Student: The target is an antitoxin Xre/MbcA/ParS-like toxin-binding domain-containing protein from Sphingomonadales.

Target sequence: MAREDAIEMRAVMARWDALRERWALDADEEAGLLGGAVLAGPIGEVASWRAASMEQRMRLLIDLGVALDALLADGVKVCLWLRRPRDSMGGMSPIDAMSSSVEWIRSLRKAALDFIAY

Starting nanobody, numbered sequentially like the target: QVQLVETGGGLVQPGGSLRLSCTASGFIFSIYIMNWVRQAPGKGLEWLSSILDGPDAPLYADSVKGRFTISRDNAKNTLYLQMNSLQPDDTAVYFCAKKPVFSLSNDADYWGQGTQVTVSS

Modelled complex:
């Protein structure tokens, strides 16, 4: 079980690395999306919680990335979409919204997957 | 054809409450971000609230945060706005709006005809 978890996490990290490249994330964008300051805390006490929370965000964002590729059909359009401020997000870009709360990641992932199903 | 029909407006005293409804047809309601906006007399459009899906991730303008609650019932194709602690400044025509989420182009937004809310002592 622990060894299988390490193998699964390595697979998640590989898919995350690919997503980082496709979305052209800079370090600040990546840190924000993975919960940077929101997940910050004392070293040691929250290490496993922080790692699990980052993994959860990675898995959700990987799913969203697959859905966005299908919906927008163009990597450049995905990169532009990620950074365009939108009225429906209170003036935030999708990256900013998703960085502000994991609930934005869940909602956008669900909406994108639902949109593909129709 | 897309239709959005707002109902529930009316005259209310300051401090009162109203619940607006927006019934949608002609599109798959559950997969769009739905919005409430208003237009006060002599003013431009003011965005109030957005909801992407169920109650988990709504957004509100600072001017209505804590007083207004957006919700949706996807089974009934209906968007709601519960408005509490209404003040004269809330007097406006209220519209629901449908906007694309996963597009770079702003395809034509669809708006309802609006419902009048008047807050007067």
């Amino acid at each position: 079980m622990a060894r299988e978890d390490a193998i699964e996490m390595r697979a998640v990290m590989a898919r995350w690395d690919a997503l980082r490249e496709r979305w052209a994330l800079d370090a600040d964008e990546e840190a924000g999306l993975l919960g940077g300051a929101v997940l910050a805390g004392p070293i040691g006490e929250v290490a496993s919680w922080r790692a699990a929370s980052m993994e959860q965000r990675m898995r959700l964002l990987i799913d969203l990335g697959v859905a966005l590729d299908a919906l927008l059909a163009d990597g450049v359009k995905v990169c532009l979409w990620l950074r365009r401020p939108r009225d429906s997000m209170g003036g935030m870009s999708p990256i900013d919204a998703m960085s502000s709360s994991v609930e934005w990641i869940r909602s956008l992932r669900k909406a994108a997957l639902d949109f593909i199903a129709y | 054809q897309v239709q959005l029909v707002e109902t529930g407006g009316g005259l209310v005293q300051p401090g009162g409450s109203l619940r607006l409804s927006c019934t949608a047809s002609g599109f798959i309601f559950s997969i769009y971000i739905m919005n409430w906006v208003r237009q006060a007399p002599g003013k431009g459009l003011e965005w109030l609230s957005s909801i992407l899906d169920g109650p988990d991730a709504p957004l509100y303008a600072d001017s209505v945060k804590g007083r207004f609650t957006i919700s949706r019932d996807n089974a009934k194709n209906t968007l709601y706005l519960q408005m509490n602690s209404l003040q004269p400044d809330d007097t406006a025509v209220y519209f629901c709006a449908k906007k694309p989420v996963f597009s770079l182009s702003n395809d034509a937004d669809y708006w309802g005809q609006g419902t009048q809310v008047t807050v007067s002592s």

All structures and binding outcomes here are computed rather than measured.

What do the binder substitutions Tyr32 to Phe in CDR1 and Leu104 to Tyr in CDR3 do to complex formation?

Tutor: The starting design has no reliable pose, so their original contacts are unknown. Complex formation is predicted to be disfavoured. This candidate also lacks a dependable pose to explain why, and the start remains the working design.

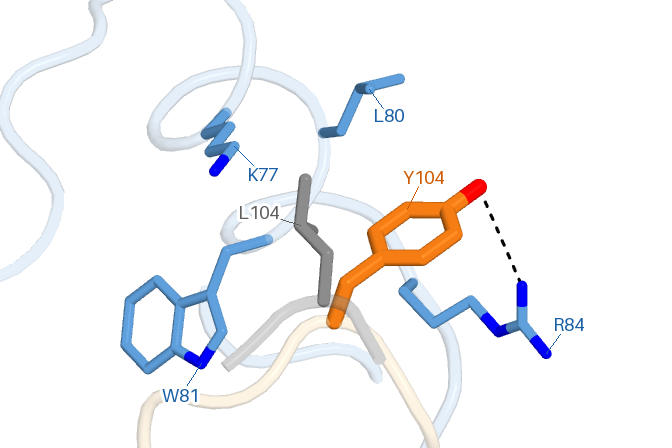
Binder Leu104 to Tyr, with the old side chain gray, the new one orange, and target Lys77, Leu80, Trp81 and Arg84 blue. Throughout, dashed lines are the polar contacts of just the one model drawn; the discussion ignores those that don't recur across predictions.

Student: What would you anticipate from Ser30 to Lys with Ile33 to Leu, both in CDR1?

Tutor: A large predicted improvement, making this the working design. A defined complex appears, with Lys30 against target Tyr118 and Leu33 against target Ser88. Lysine's long chain may suit the aromatic ring, and leucine's branching may fit the target loop, but neither substitution can take the credit alone.

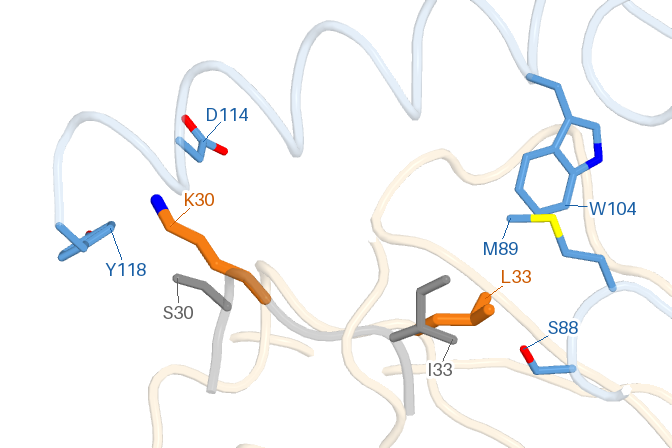
Binder Ser30 to Lys and Ile33 to Leu, with target Ser88, Met89 and Tyr118.

Student: Is a candidate with Leu33 to Tyr and Ser105 to Asn predicted to bind less well?

Tutor: Leu33 rests on target Ser88, while Ser105 in CDR3 has no consistent partner. Yes, predicted binding is far weaker, with no trustworthy pose. Tyrosine may be too bulky at position 33.

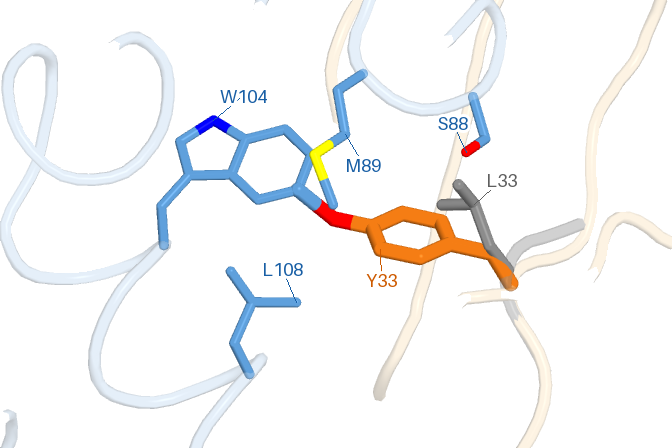
Binder Leu33 to Tyr, with target Ser88, Met89 and Trp104.

Student: Would Lys30 to Trp, Leu52 to Val and Leu104 to Met make predicted binding better or worse?

Tutor: Lys30 meets target Tyr118, and Leu52 in CDR2 lies against target Trp104, Ser107 and Leu108. Binder Leu104 contacts target Lys77, Leu80 and Trp81. The prediction is far worse, and the placement becomes uncertain. Reshaping two hydrophobic contacts could be responsible, though the three effects cannot be separated.

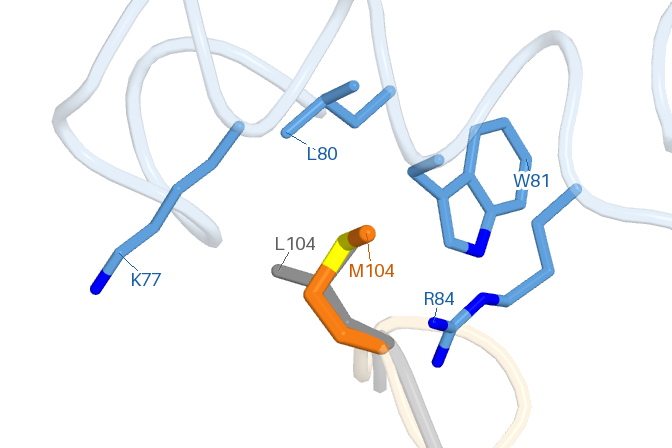
Binder Leu104 to Met, with target Lys77, Leu80 and Trp81.

Student: Does Pro58 to Ser in CDR2 hurt or help?

Tutor: Pro58 makes no lasting target contact. The substitution hurts predicted binding greatly in this design, leaving no clear pose. Direct contacts do not explain that.

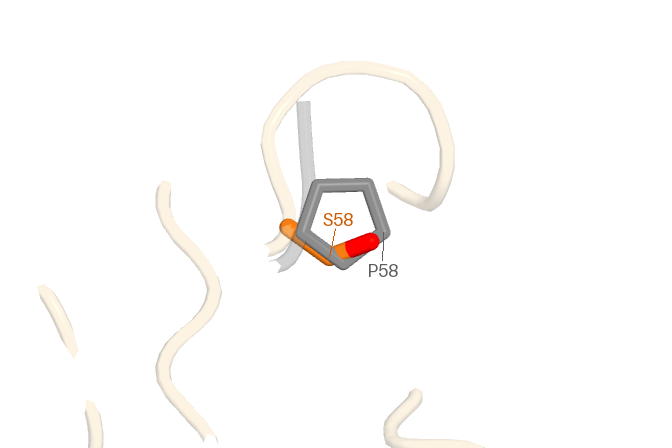
Binder Pro58 to Ser, laid onto the earlier design's pose, with no target residue close enough to draw.

Student: How do Ser50 to Tyr, Gly54 to His and Asn106 to Asp affect complex formation?

Tutor: In CDR2, Ser50 hydrogen-bonds to the backbone of target Ser88, and Gly54 grazes target Ser107. Asn106 in CDR3 brushes target Arg84. Complex formation is predicted to be disfavoured.

Tyr50 trades the hydrogen bond for packing on target Ser88 and Gly90, while His54 adds little. Asp106 gains a salt bridge to target Arg86 and hydrogen bonds along that loop, but sits near the target's like-charged Asp87. Binder Trp47 also loses target Gly90, and binder Leu104 loses target Lys77. These costs may outweigh the new bonds.

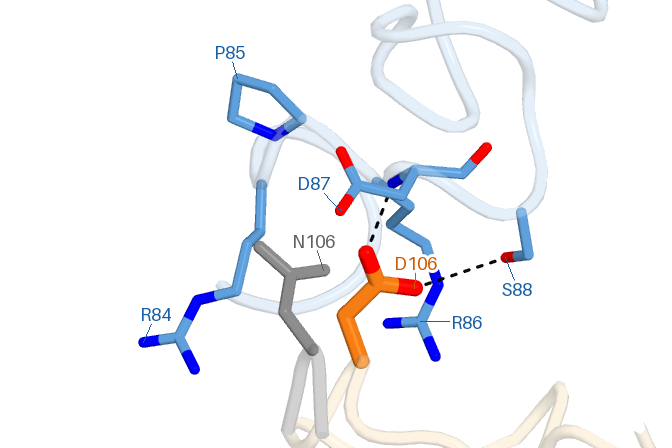
Binder Asn106 to Asp, with target Arg86, Asp87 and Ser88.

Student: What would you expect from Lys30 to Ser, Ala57 to Val and Ala108 to Tyr?

Tutor: Lys30 touches target Tyr118, Ala57 in CDR2 touches target Glu103 and Trp104, and Ala108 in CDR3 has no regular partner. A decline is predicted. Val57 keeps the same neighbours, neither Ser30 nor Tyr108 holds a contact, and binder Phe102 loses target Phe115. Reduced packing against the target's aromatic rings is a plausible cause.

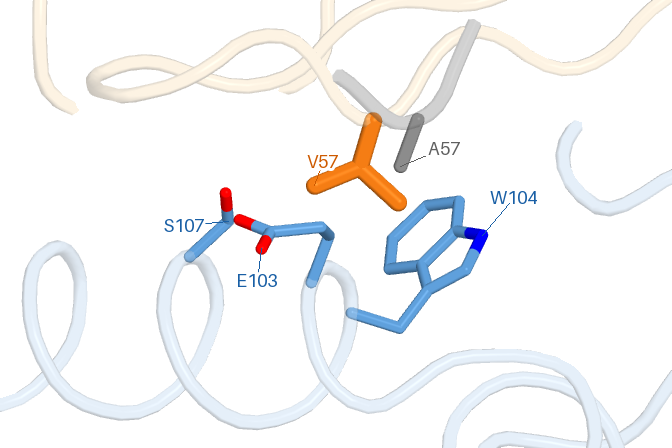
Binder Ala57 to Val, with target Glu103, Trp104 and Ser107.

Student: Is the candidate with Lys30 to Phe and Ile31 to Leu expected to bind less well?

Tutor: Both old residues contact target Tyr118, and Ile31 also meets target Asp114 and Phe115. Yes, it is predicted to bind far less well, without a settled pose. Both replacements are hydrophobic, so shape may matter here more than greasiness.

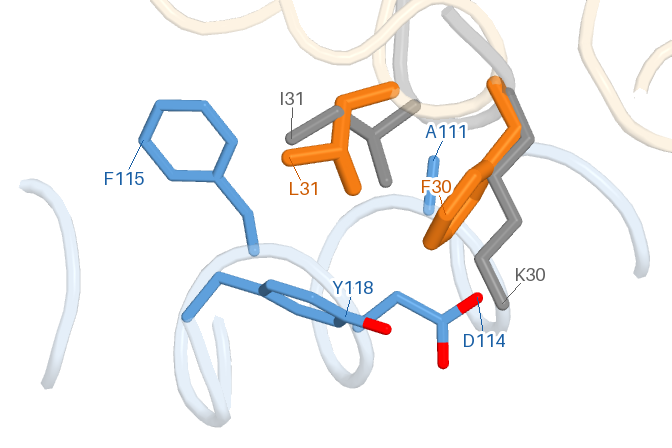
Binder Lys30 to Phe and Ile31 to Leu, with target Asp114, Phe115 and Tyr118.

Student: Would Leu33 to Thr, Lys99 to Tyr and Asn106 to Trp be better or worse?

Tutor: Leu33 and CDR3's Lys99 both lean on target Ser88, while Asn106 just reaches target Arg84. Modelled binding is far worse, with no reliable arrangement. Two added rings might crowd that target loop, or threonine might fill leucine's space poorly.

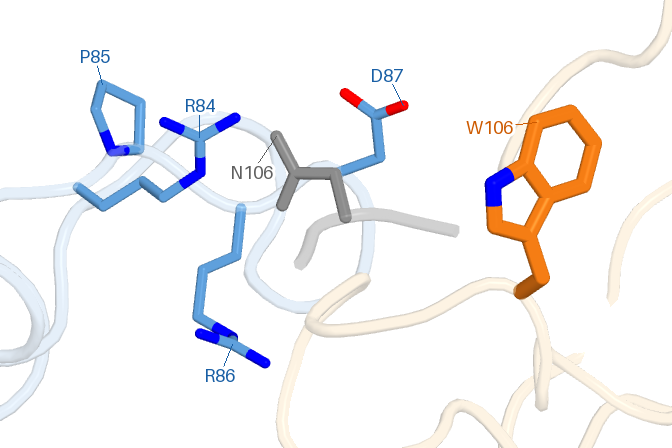
Binder Asn106 to Trp, laid onto the earlier design's pose, with target Arg84, Arg86 and Asp87.

Student: Do Leu33 to His, Asp53 to Glu and Phe102 to Ile hurt or help?

Tutor: Leu33 touches target Ser88. Asp53 in CDR2 forms a salt bridge with target Lys110, near the target's acidic Asp114. Phe102 in CDR3 sits among target Leu68, Leu71, Trp81, Ala111, Ala112 and Phe115. The substitutions hurt greatly in the prediction, and no pose is dependable. Isoleucine may underfill that hydrophobic pocket, although the other changes could contribute.

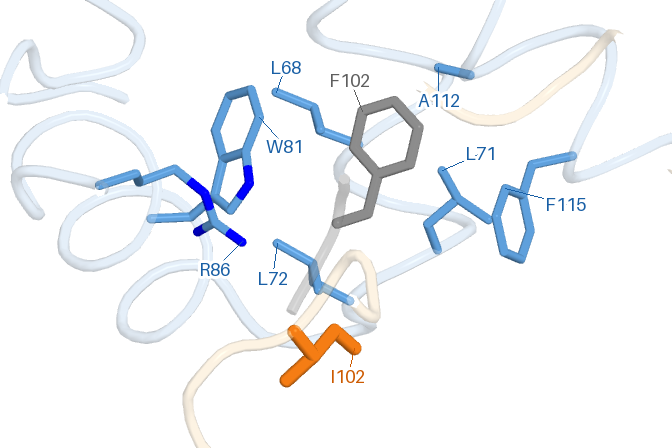
Binder Phe102 to Ile, laid onto the earlier design's pose, with target Leu68, Leu71, Trp81 and Phe115.

Student: What does Leu33 to Tyr alone do to complex formation?

Tutor: This isolates the leucine beside target Ser88. Complex formation is predicted to be strongly disfavoured, with the pose again unresolved. Tyrosine therefore does harm without the change at binder position 105, perhaps because its ring lacks room.

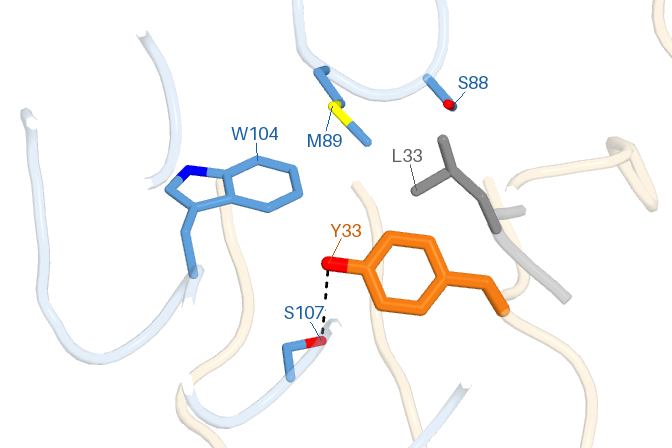
Binder Leu33 to Tyr, with target Ser88, Met89, Trp104 and Ser107.

Student: What would you anticipate from Pro100 to Asn in CDR3?

Tutor: Pro100's backbone hydrogen-bonds to target Arg86. A large improvement is predicted, and Asn100 joins Lys30 and Leu33 in the working design.

Asn100 and binder Tyr32 now both contact target Phe115, and binder Val101 reaches target Leu108. Binder Asp53 is no longer close to target Asp114, though binder Lys99 now approaches the like-charged target Arg86. Removing proline's backbone constraint may let the loop settle more closely onto the hydrophobic surface.

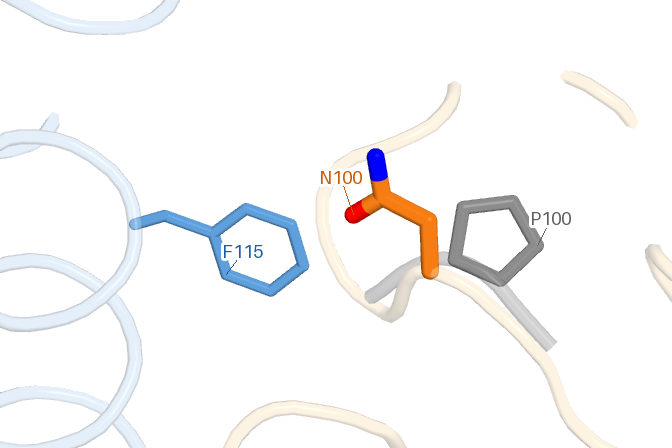
Binder Pro100 to Asn, with target Phe115.

Student: Is the Leu104 to Lys candidate predicted to bind less well than this working design?

Tutor: Binder Leu104 lies against target Lys77, Leu80 and Trp81, and its backbone bonds to target Arg84. Yes, predicted binding is far weaker. Lysine keeps only the backbone bond, and binder Leu33 and Asn106 lose their packing on target Ser88 and Asp87, respectively. A positive charge probably suits this greasy patch poorly, especially beside target Lys77.

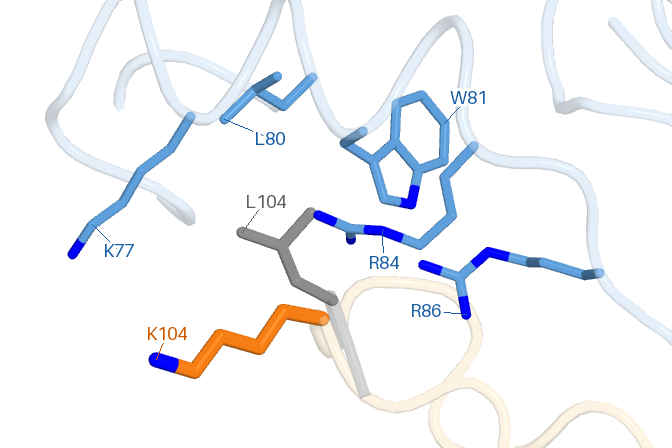
Binder Leu104 to Lys, with target Lys77, Leu80, Trp81 and Arg84.

Student: Is the candidate with Ser50 to Arg and Asp56 to Tyr, both in CDR2, predicted to bind better or worse?

Tutor: Ser50 bonds to the backbone of target Ser88, and Asp56 rests against target Glu103. The prediction is far worse, with no credible pose. As with tyrosine earlier, position 50 may have little room for a large residue, but neither candidate isolates it.

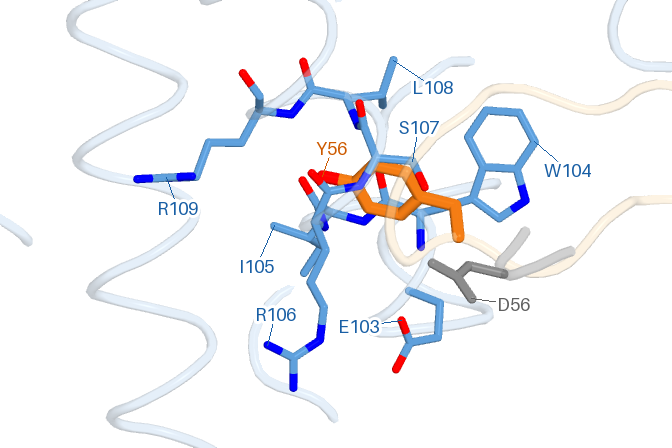
Binder Asp56 to Tyr, laid onto the earlier design's pose, with target Glu103, Trp104 and Ser107.

Student: Do Pro58 to Asn and Phe102 to Ile hurt or help?

Tutor: Pro58 now grazes target Trp104, and Phe102 fills its pocket, which now includes target Leu108. They hurt predicted binding badly, leaving the placement uncertain. Both candidates with Ile102 fare poorly, consistent with a need for the ring, though both carry other substitutions.

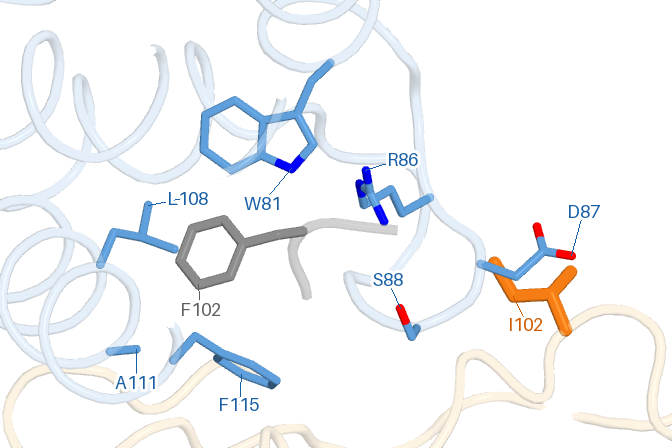
Binder Phe102 to Ile, laid onto the earlier design's pose, with target Trp81, Leu108 and Phe115.

Student: How do Pro58 to Ser, Ser105 to Gln and Ala108 to Tyr affect complex formation?

Tutor: Pro58 brushes target Trp104, Ser105 brushes target Arg86, and Ala108 has no stable contact. Complex formation is predicted to be favoured, so all three enter the working design.

Ser58 and Gln105 keep those faint contacts, while Tyr108 now lies against target Ser88, which may supply the gain. Yet Ser58 alone and Tyr108 in another combination appear in poorer candidates, so their effects seem to depend on the surrounding sequence.

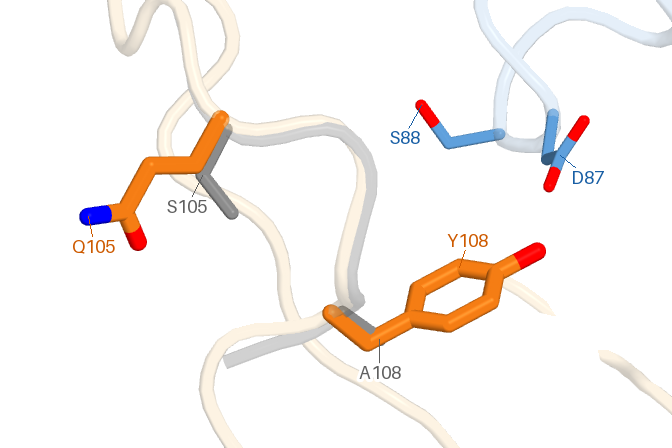
Binder Ala108 to Tyr and Ser105 to Gln, with target Asp87 and Ser88.

Student: What would you expect from Asp53 to Leu, Pro55 to Glu and Asp107 to Gly?

Tutor: Asp53 touches target Ser107 and forms a salt bridge with target Lys110. Binder Pro55 in CDR2 and Asp107 in CDR3 lack consistent partners. Essentially no change is predicted, so the working design stays.

Leu53 packs against target Ser107 and Lys110, Glu55 finds no partner, and Gly107 skims target Asp87. Binder Lys99 gains contact with target Ser88, and binder Tyr108 bonds to the backbone of target Asp87. These additions may offset the lost salt bridge.

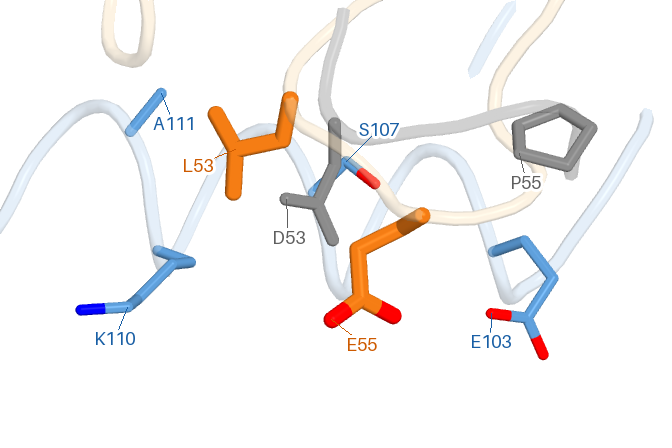
Binder Asp53 to Leu and Pro55 to Glu, with target Glu103, Ser107 and Lys110.

Student: Which design ranks best overall?

Tutor: The one carrying Ser30 to Lys, Ile33 to Leu, Pro58 to Ser, Pro100 to Asn, Ser105 to Gln and Ala108 to Tyr. It is predicted to bind far better than the start, with a confidently modelled interface.

Its sequence: QVQLVETGGGLVQPGGSLRLSCTASGFIFKIYLMNWVRQAPGKGLEWLSSILDGPDASLYADSVKGRFTISRDNAKNTLYLQMNSLQPDDTAVYFCAKKNVFSLQNDYDYWGQGTQVTVSS

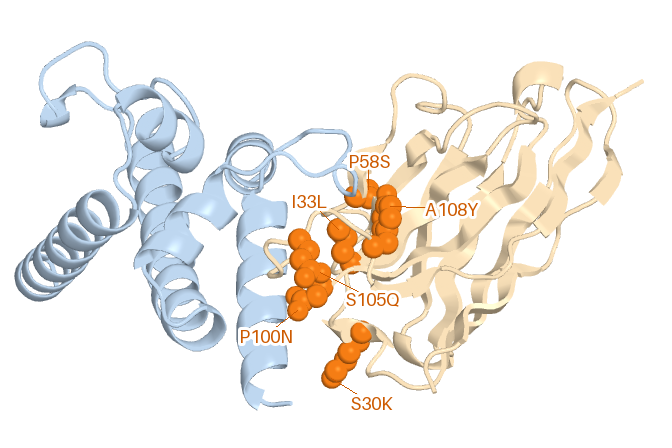
The whole final complex, with the target pale blue, the binder pale orange, and side chains that differ from the start as orange spheres.

Student: What does this target want from a binder?

Tutor: The predictions favour hydrophobic side chains against its helices. Binder Phe102 fills the pocket around target Leu68, Leu71, Trp81 and Phe115. Binder Leu104 covers target Leu80 and Trp81, and binder Leu52 meets target Trp104 and Leu108. Binder Lys30 and Ile31 lie against target Tyr118, and asparagine rather than proline at binder position 100 brings more packing onto target Phe115.

Along the target loop from Arg84 to Gly90, they favour hydrogen bonds from the CDR3 backbone and binder Trp47, Ser50 and Asn106, with binder Leu33 and Tyr108 against target Ser88. The salt bridge from binder Asp53 appears replaceable.

They argue most directly against tyrosine at binder position 33 and lysine at 104. With less certainty, because those substitutions come in groups, they also discourage bulky residues at 50 and removing the ring at 102.